Binder edits against an ArsR family transcriptional regulator

The target is an ArsR family transcriptional regulator from Pseudomonadota.

Target sequence: MPNADDPLSTIFAALADPTRRAILARLSESDAPVSELARPFDISAPAISRHLRVLADAGLIEREINARWRICHLRPGALRDAHGWLETYRQLWEGNLDRLVAFVEQTESETAVTHRKKGTKS

Starting binder sequence: SPPAEYLGYIIMIMLYMELNNALDNGELTPEFVRKMIRNARRELGPEYAREVISMMRLVLRKLEAEEQ

In silico complex, binder last:
Amino acid sequence: MPNADDPLSTIFAALADPTRRAILARLSESDAPVSELARPFDISAPAISRHLRVLADAGLIEREINARWRICHLRPGALRDAHGWLETYRQLWEGNLDRLVAFVEQTESETAVTHRKKGTKS
Amino acid sequence: SPPAEYLGYIIMIMLYMELNNALDNGELTPEFVRKMIRNARRELGPEYAREVISMMRLVLRKLEAEEQ
Repeated sequence: MPNADDPLSTIFAALADPTRRAILARLSESDAPVSELARPFDISAPAISRHLRVLADAGLIEREINARWRICHLRPGALRDAHGWLETYRQLWEGNLDRLVAFVEQTESETAVTHRKKGTKS
Repeated sequence: SPPAEYLGYIIMIMLYMELNNALDNGELTPEFVRKMIRNARRELGPEYAREVISMMRLVLRKLEAEEQ
């Protein structure tokens, strides 16, 4: 299992943030300059720089140095490692998914009883 | 491409785990799910987004029904 001191823990920590996941999603379509990656997010220049540093340190992106602009590239190795780890433990996380399915498929009469208990607190 | 596929799979799993954790902790509210839907649209390619958001919408409908 990954922990804070290993490469997998670093990868998953980097992926735990929605902004960083959105940056990676954009880069999965095509390489992009830093300025383009920053535009969709209402965050400061230091904040976007920090996100990119975290991604680079995790091995998830590479920043190419160009005389006129800096281009970010998605790096596949870290993603492949994280994917492989999740596949190794497929039964564990599939069990968690089954609980979401069970929740959604709960009958309306059971839902109505549960709702009475939960809904009174609003 | 293989990297995009890996990314989509990883993000899908992480989002399902986040929903499950919220359910387990009693923190799964309609607002929580609506925020996750908005984030999923930005984080996932169209193929994975459709699948994940469909599940999230089922969860949302269930939660809204419970508020009635």

All structures and outcomes here are computed predictions of the interface, not measurements.

1. Ile13Phe with Ala65Asn, compared with the starting binder, produces equivalent predicted binding. In the first helix, Phe13 meets target Leu86 and Trp93 as isoleucine does, so the ring finds no new partner. Position 65, in the third helix, stays clear of the target. The starting design is retained.

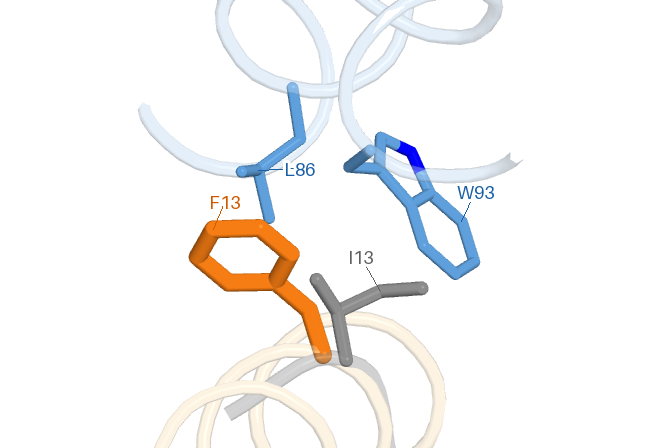
Ile13Phe beside target Leu86 and Trp93, with the old side chain gray, the new one orange and target residues blue. These views use one predicted model apiece and draw its polar contacts as dashes; only those that persist from model to model count as bonds in the text.

2. Once Tyr6Met, Glu43Tyr and Glu66Asn are introduced, the predicted interaction is essentially unaltered. Met6 keeps target Leu79, Arg80 and His83 as neighbors, and position 66 remains peripheral. In the second helix, Tyr43 trades a salt bridge with target Arg21 for contact with Ala22 and Phe41, which may compensate. The edits are not kept.

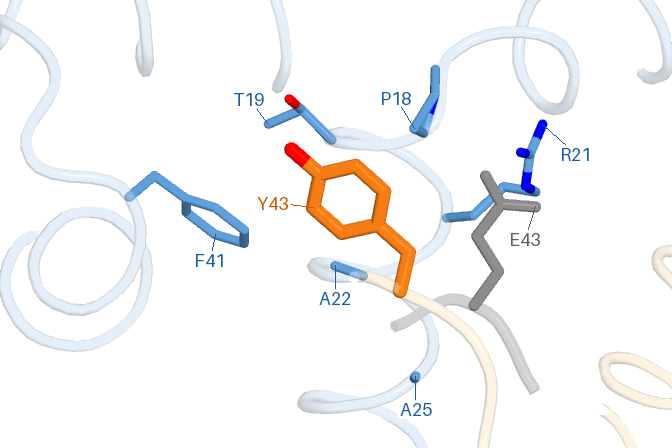
Glu43Tyr with target Pro18, Arg21, Ala22 and Phe41.

3. With Met14Tyr, Asn39Gln and Lys62Glu, the binder is predicted to be looser. Tyr14 gains a hydrogen bond to the target's Phe12 backbone, Gln39 stays against target Pro18, and Glu62 hydrogen-bonds to target Thr107 in place of the Gln106 backbone. These contacts do not explain the decline, and the edits are dropped.

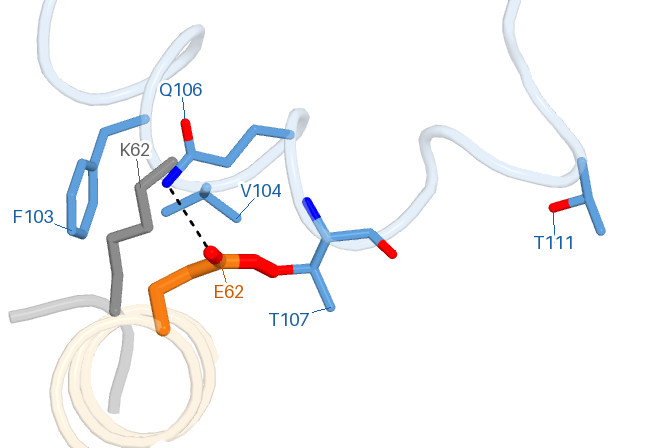
Lys62Glu with target Phe103, Gln106 and Thr107.

4. Tyr16Phe, Asp24Asn and Leu58Ile give comparable modelled binding. Phe16 keeps target Leu97 but loses Leu100, Asn24 replaces a salt bridge to target Arg99 with a hydrogen bond, and Ile58 still meets target Val104. Neither the hydroxyl at 16 nor the charge at 24 appears essential. The starting design stands.

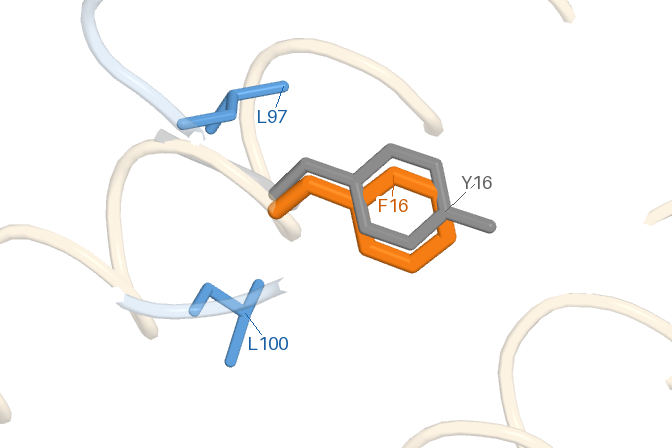
Tyr16Phe with target Leu97 and Leu100.

5. Once Ile13Val and Asn20Ala are introduced, the predicted interaction strengthens. Val13 retains target Leu86 and Trp93. Ala20 gives up contact with target Arg99 and a hydrogen bond to the Asn96 backbone, yet stays against Asn96 and Leu100. Smaller side chains may let the first helix seat more closely, though neither edit is tested alone. This becomes the best design so far.

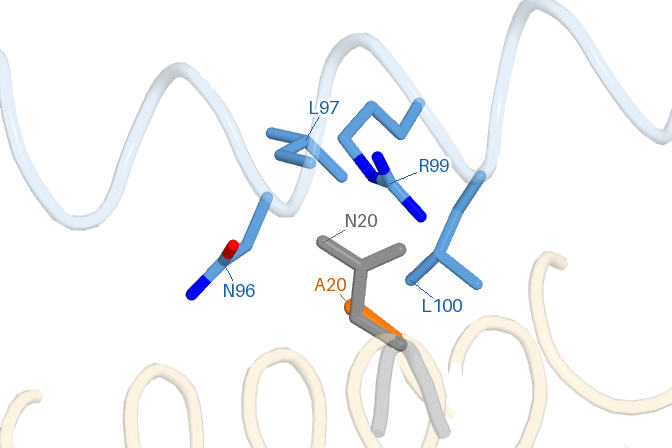
Asn20Ala with target Asn96, Arg99 and Leu100.

6. With Tyr16Ala, Arg42Ile and Glu43Val, the binder is expected to be far looser. Ala16 loses target Leu97 and only grazes Leu100, Ile42 leaves target Phe41, and Val43 cannot form the salt bridge to target Arg21. Separate patches suffer together, so the cost cannot be apportioned. The edits are dropped.

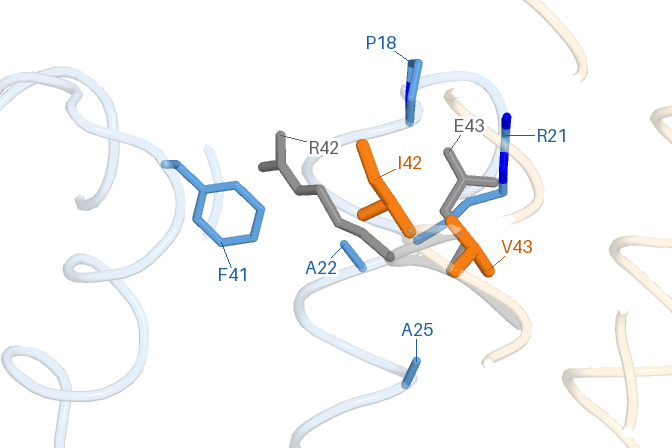
Glu43Val and Arg42Ile with target Pro18, Arg21, Ala22 and Phe41.

7. Glu18Asp, Val59Ile and Lys62Arg, compared with the best design so far, produce similar predicted binding. The shorter Asp18 loses its salt bridge to target Arg21. Meanwhile Ile59 settles against target Phe103, and Arg62 hydrogen-bonds to that residue's backbone and to Thr107. Gains and losses may cancel, and nothing is carried forward.

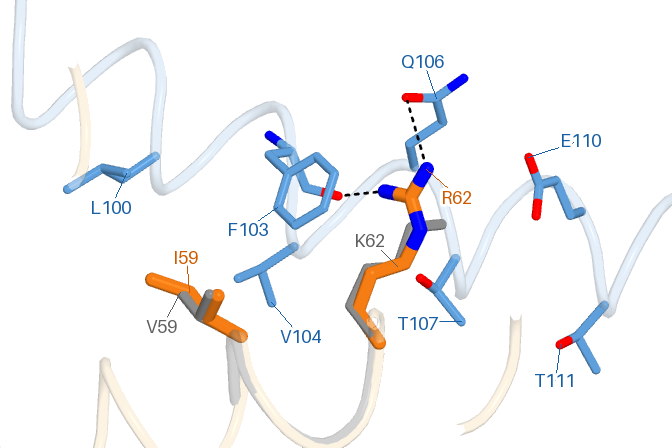
Lys62Arg and Val59Ile with target Phe103, Val104 and Thr107.

8. Once Leu7Val, Leu23Glu and Glu43Tyr are introduced, the modelled interaction weakens sharply. Val7 exchanges target Ala25 for Leu74, Glu23 nearly withdraws from target Phe103, and Tyr43 again forfeits the salt bridge. Since Tyr43 is tolerated in trial 2, suspicion falls on the other edits, especially a carboxylate replacing leucine beside an aromatic ring. None is kept.

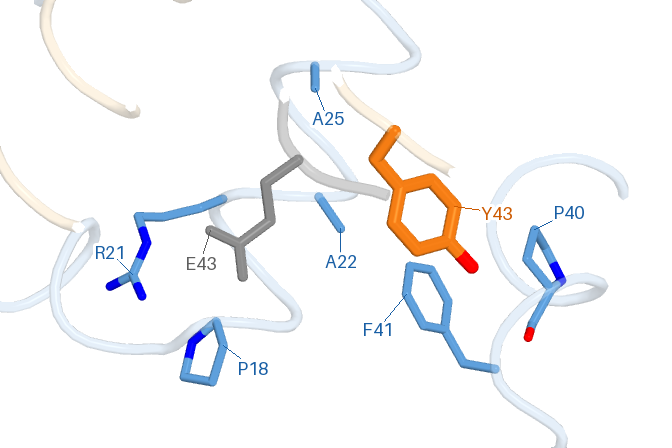
Glu43Tyr with target Arg21, Ala22 and Phe41.

9. With Met14Val, Arg42Ala and Glu43Gln, the binder is predicted to be on par with the best design so far. Val14 shifts from target Leu15 to Arg21, and Ala42 loses target Phe41. Gln43, which has glutamate's length, hydrogen-bonds to target Arg21, suggesting that a neutral partner can serve. The edits are not adopted.

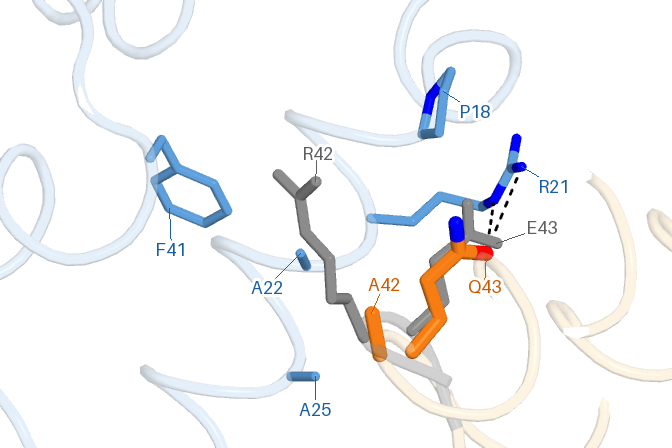
Glu43Gln and Arg42Ala with target Arg21, Ala22 and Phe41.

10. Tyr6Arg, Met14Ile and Val59Leu produce tighter predicted binding. Ile14 touches target Arg21 as well as Leu15. Leu59 reaches into the hydrophobic patch of target Leu100, Phe103 and Val104, which valine only skims. Arg6 loses target Leu79 and brings a like charge near Arg80, so the nonpolar edits are the more plausible contributors. All three are carried forward.

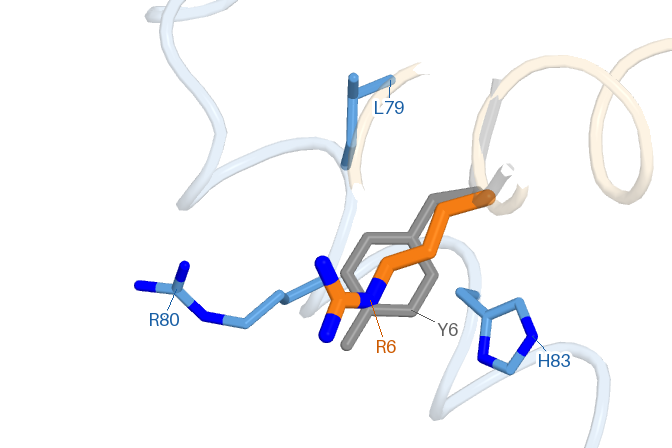
Tyr6Arg with target Leu79, Arg80 and His83.

11. Once Met17Ala, Ala49Arg and Met55Phe are introduced, the computed interaction strengthens. Methionine at 55, in the third helix, meets only target Val101, whereas phenylalanine also covers Leu100 and Val104. Ala17 relinquishes target Trp93, and Arg49 has no lasting partner. Broader hydrophobic burial is the likeliest cause, though it is not isolated. This is now the best design so far.

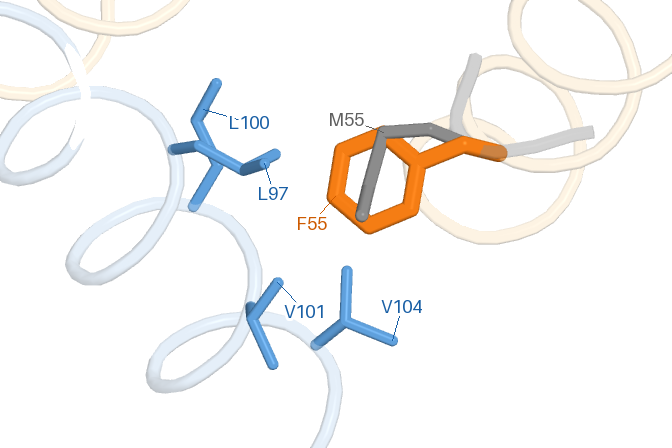
Met55Phe with target Leu100, Val101 and Val104.

12. With Ala20Met and Leu58Ile, the binder is predicted to be looser. Met20 adds contact with target Arg99, but binder Tyr16 and Leu59 both lose target Leu100, while position 58 stays marginal. Consistent with trial 5, bulk at 20 may hold its neighbors off the surface. Both edits are dropped.

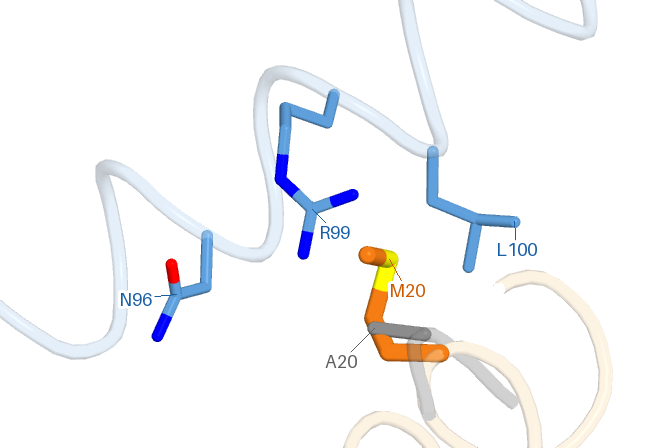
Ala20Met with target Asn96, Arg99 and Leu100.

13. Leu23Glu, Glu43Asp and Leu63Lys give much looser modelled binding. Asp43 keeps the salt bridge to target Arg21 but loses Pro18 and Ala22. Glu23 loses target Phe103, and Lys63 sets a charged side chain against that ring. Introducing charges into this hydrophobic patch is probably costly. The edits are discarded.

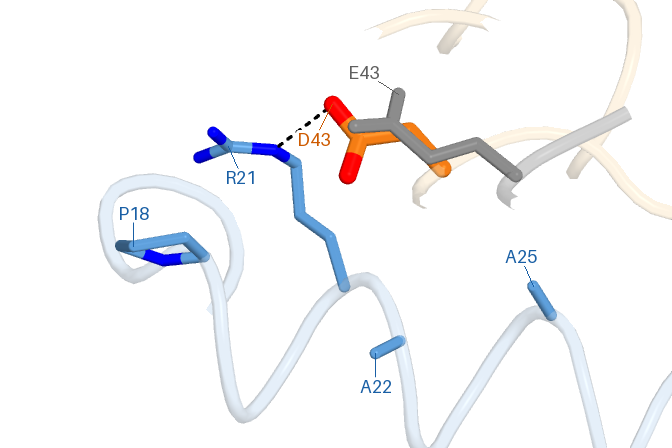
Glu43Asp with target Pro18, Arg21 and Ala22.

14. Once Asn39Ile, Arg42Tyr and Glu43Arg are introduced, the predicted interaction weakens greatly. The variant cannot be placed reliably on the target, so its contacts are unknown. Reversing the charge that faces target Arg21 could cause repulsion, but this is conjecture. The best design so far stands.

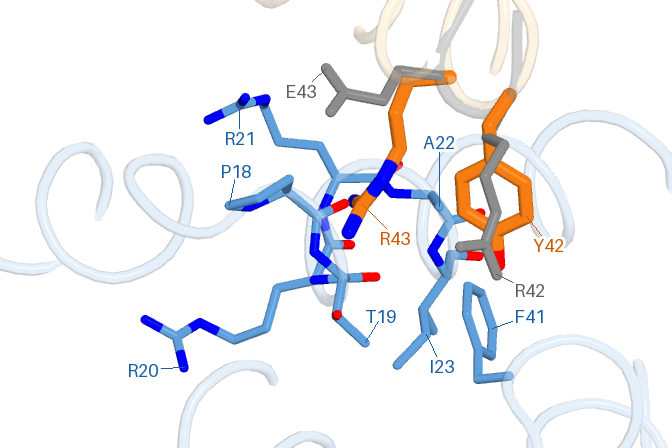
Glu43Arg and Arg42Tyr near target Pro18, Arg21 and Phe41, with the variant laid onto the earlier design's pose.

15. With Ile14Trp and Glu43Arg, the binder is expected to be far looser. Trp14 exchanges target Leu15 for Ala16. Arg43 loses the salt bridge and retains only target Ala22, while binder Ile11 also parts from target Arg21. Crowding and charge repulsion may both disturb this site. Neither edit is kept.

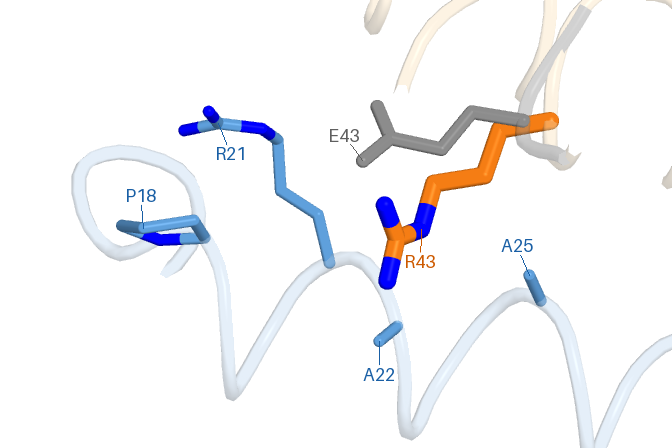
Glu43Arg with target Pro18, Arg21 and Ala22, with the old binder laid onto the new pose.

16. Glu43Val, Leu58Ile and Glu66Gln produce looser predicted binding. Ile58 rests against target Val104, and Gln66 stays on target Phe103. Val43 preserves contact with target Pro18, Arg21 and Ala22 but not the salt bridge. Valine may be too small to compensate as tyrosine seems to in trial 2. The edits are dropped.

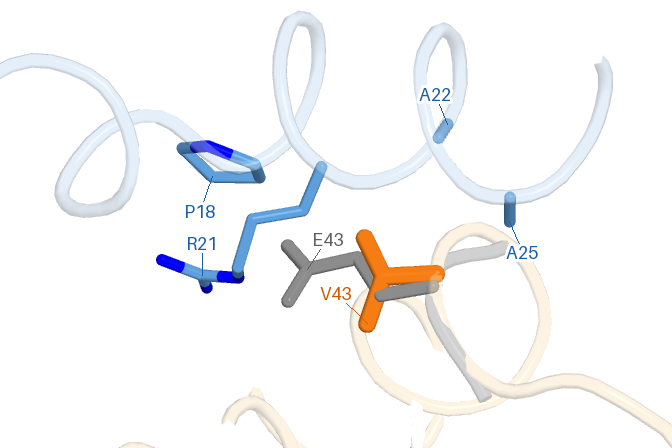
Glu43Val with target Pro18, Arg21 and Ala22.

17. Once Tyr16Gln, Glu18Asp and Lys62Leu are introduced, the modelled interaction weakens. Gln16 loses target Leu100, Asp18 loses its salt bridge, and Leu62 moves from target Phe103 toward Thr107 and Glu108. Asp18 is tolerated in trial 7, which points toward losing the ring at 16 or the basic side chain at 62. None is retained.

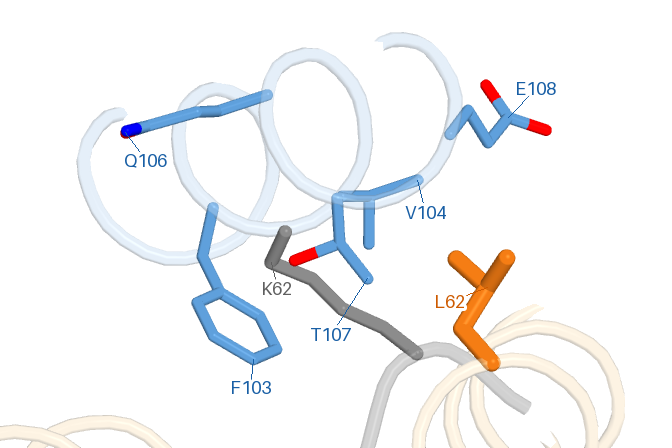
Lys62Leu with target Phe103, Val104, Thr107 and Glu108.

18. With Arg6Leu, Leu23Val and Leu59Phe, the binder is predicted to be much looser. Leu6 regains target Leu79 and removes the like-charge pairing, but the shorter Val23 loses target Leu100. Phe59 keeps leucine's partners, while binder Leu63 loses target Phe103. The patch may be underfilled at 23 and overfilled at 59. The edits are discarded.

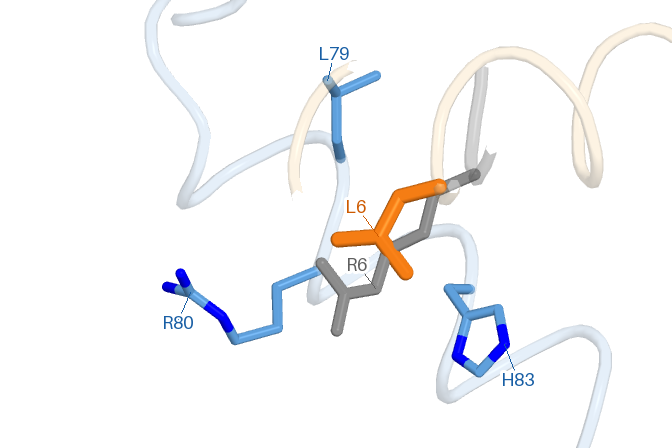
Arg6Leu with target Leu79, Arg80 and His83.

19. Arg6Glu, Arg42Ala and Glu43Gln give equivalent predicted binding. Glu6 lies against target Arg80 and His83 without forming a salt bridge. Ala42 loses target Phe41 and a hydrogen bond to the Pro40 backbone, while Gln43 again hydrogen-bonds to target Arg21. Charge at these positions appears negotiable. The edits are not adopted.

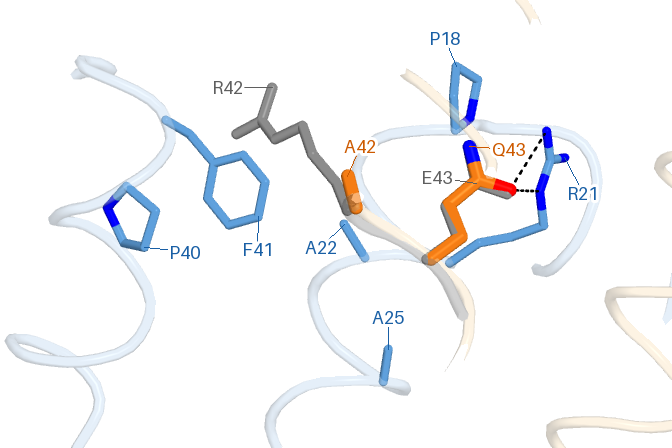
Glu43Gln and Arg42Ala with target Arg21, Ala22, Pro40 and Phe41.

The best design overall comes from trial 11 and carries Tyr6Arg, Ile13Val, Met14Ile, Met17Ala, Asn20Ala, Ala49Arg, Met55Phe and Val59Leu. It is predicted to bind far better than the starting design, with a confidently modelled interface.

Final binder sequence: SPPAERLGYIIMVILYAELANALDNGELTPEFVRKMIRNARRELGPEYRREVISFMRLLLRKLEAEEQ

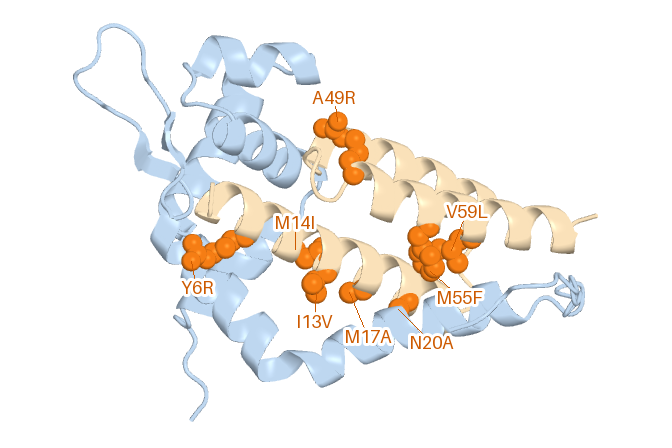
The final complex, with the target pale blue, the binder pale orange and side chains that differ from the start as orange spheres.

The predictions favor close hydrophobic coverage of the target helix bearing Leu97, Leu100, Val101, Phe103 and Val104. In the binder, this means an aromatic ring at 16, a small residue at 20, phenylalanine at 55 and leucine at 23, 59 and 63, with lysine or arginine at 62. Binder Leu7, Tyr9, Ile10 and Val13 cover the adjoining surface around target Leu79, His83, Leu86 and Trp93.

Near target Arg21, the predictions favor isoleucine at binder position 14 and glutamate or glutamine at 43, while positions 6 and 42 appear more permissive. They disfavor charge or shortening at 23, large rings at 14 or 59, bulk at 20, and arginine or valine at 43. Because every trial combines edits, each of these preferences remains an inference.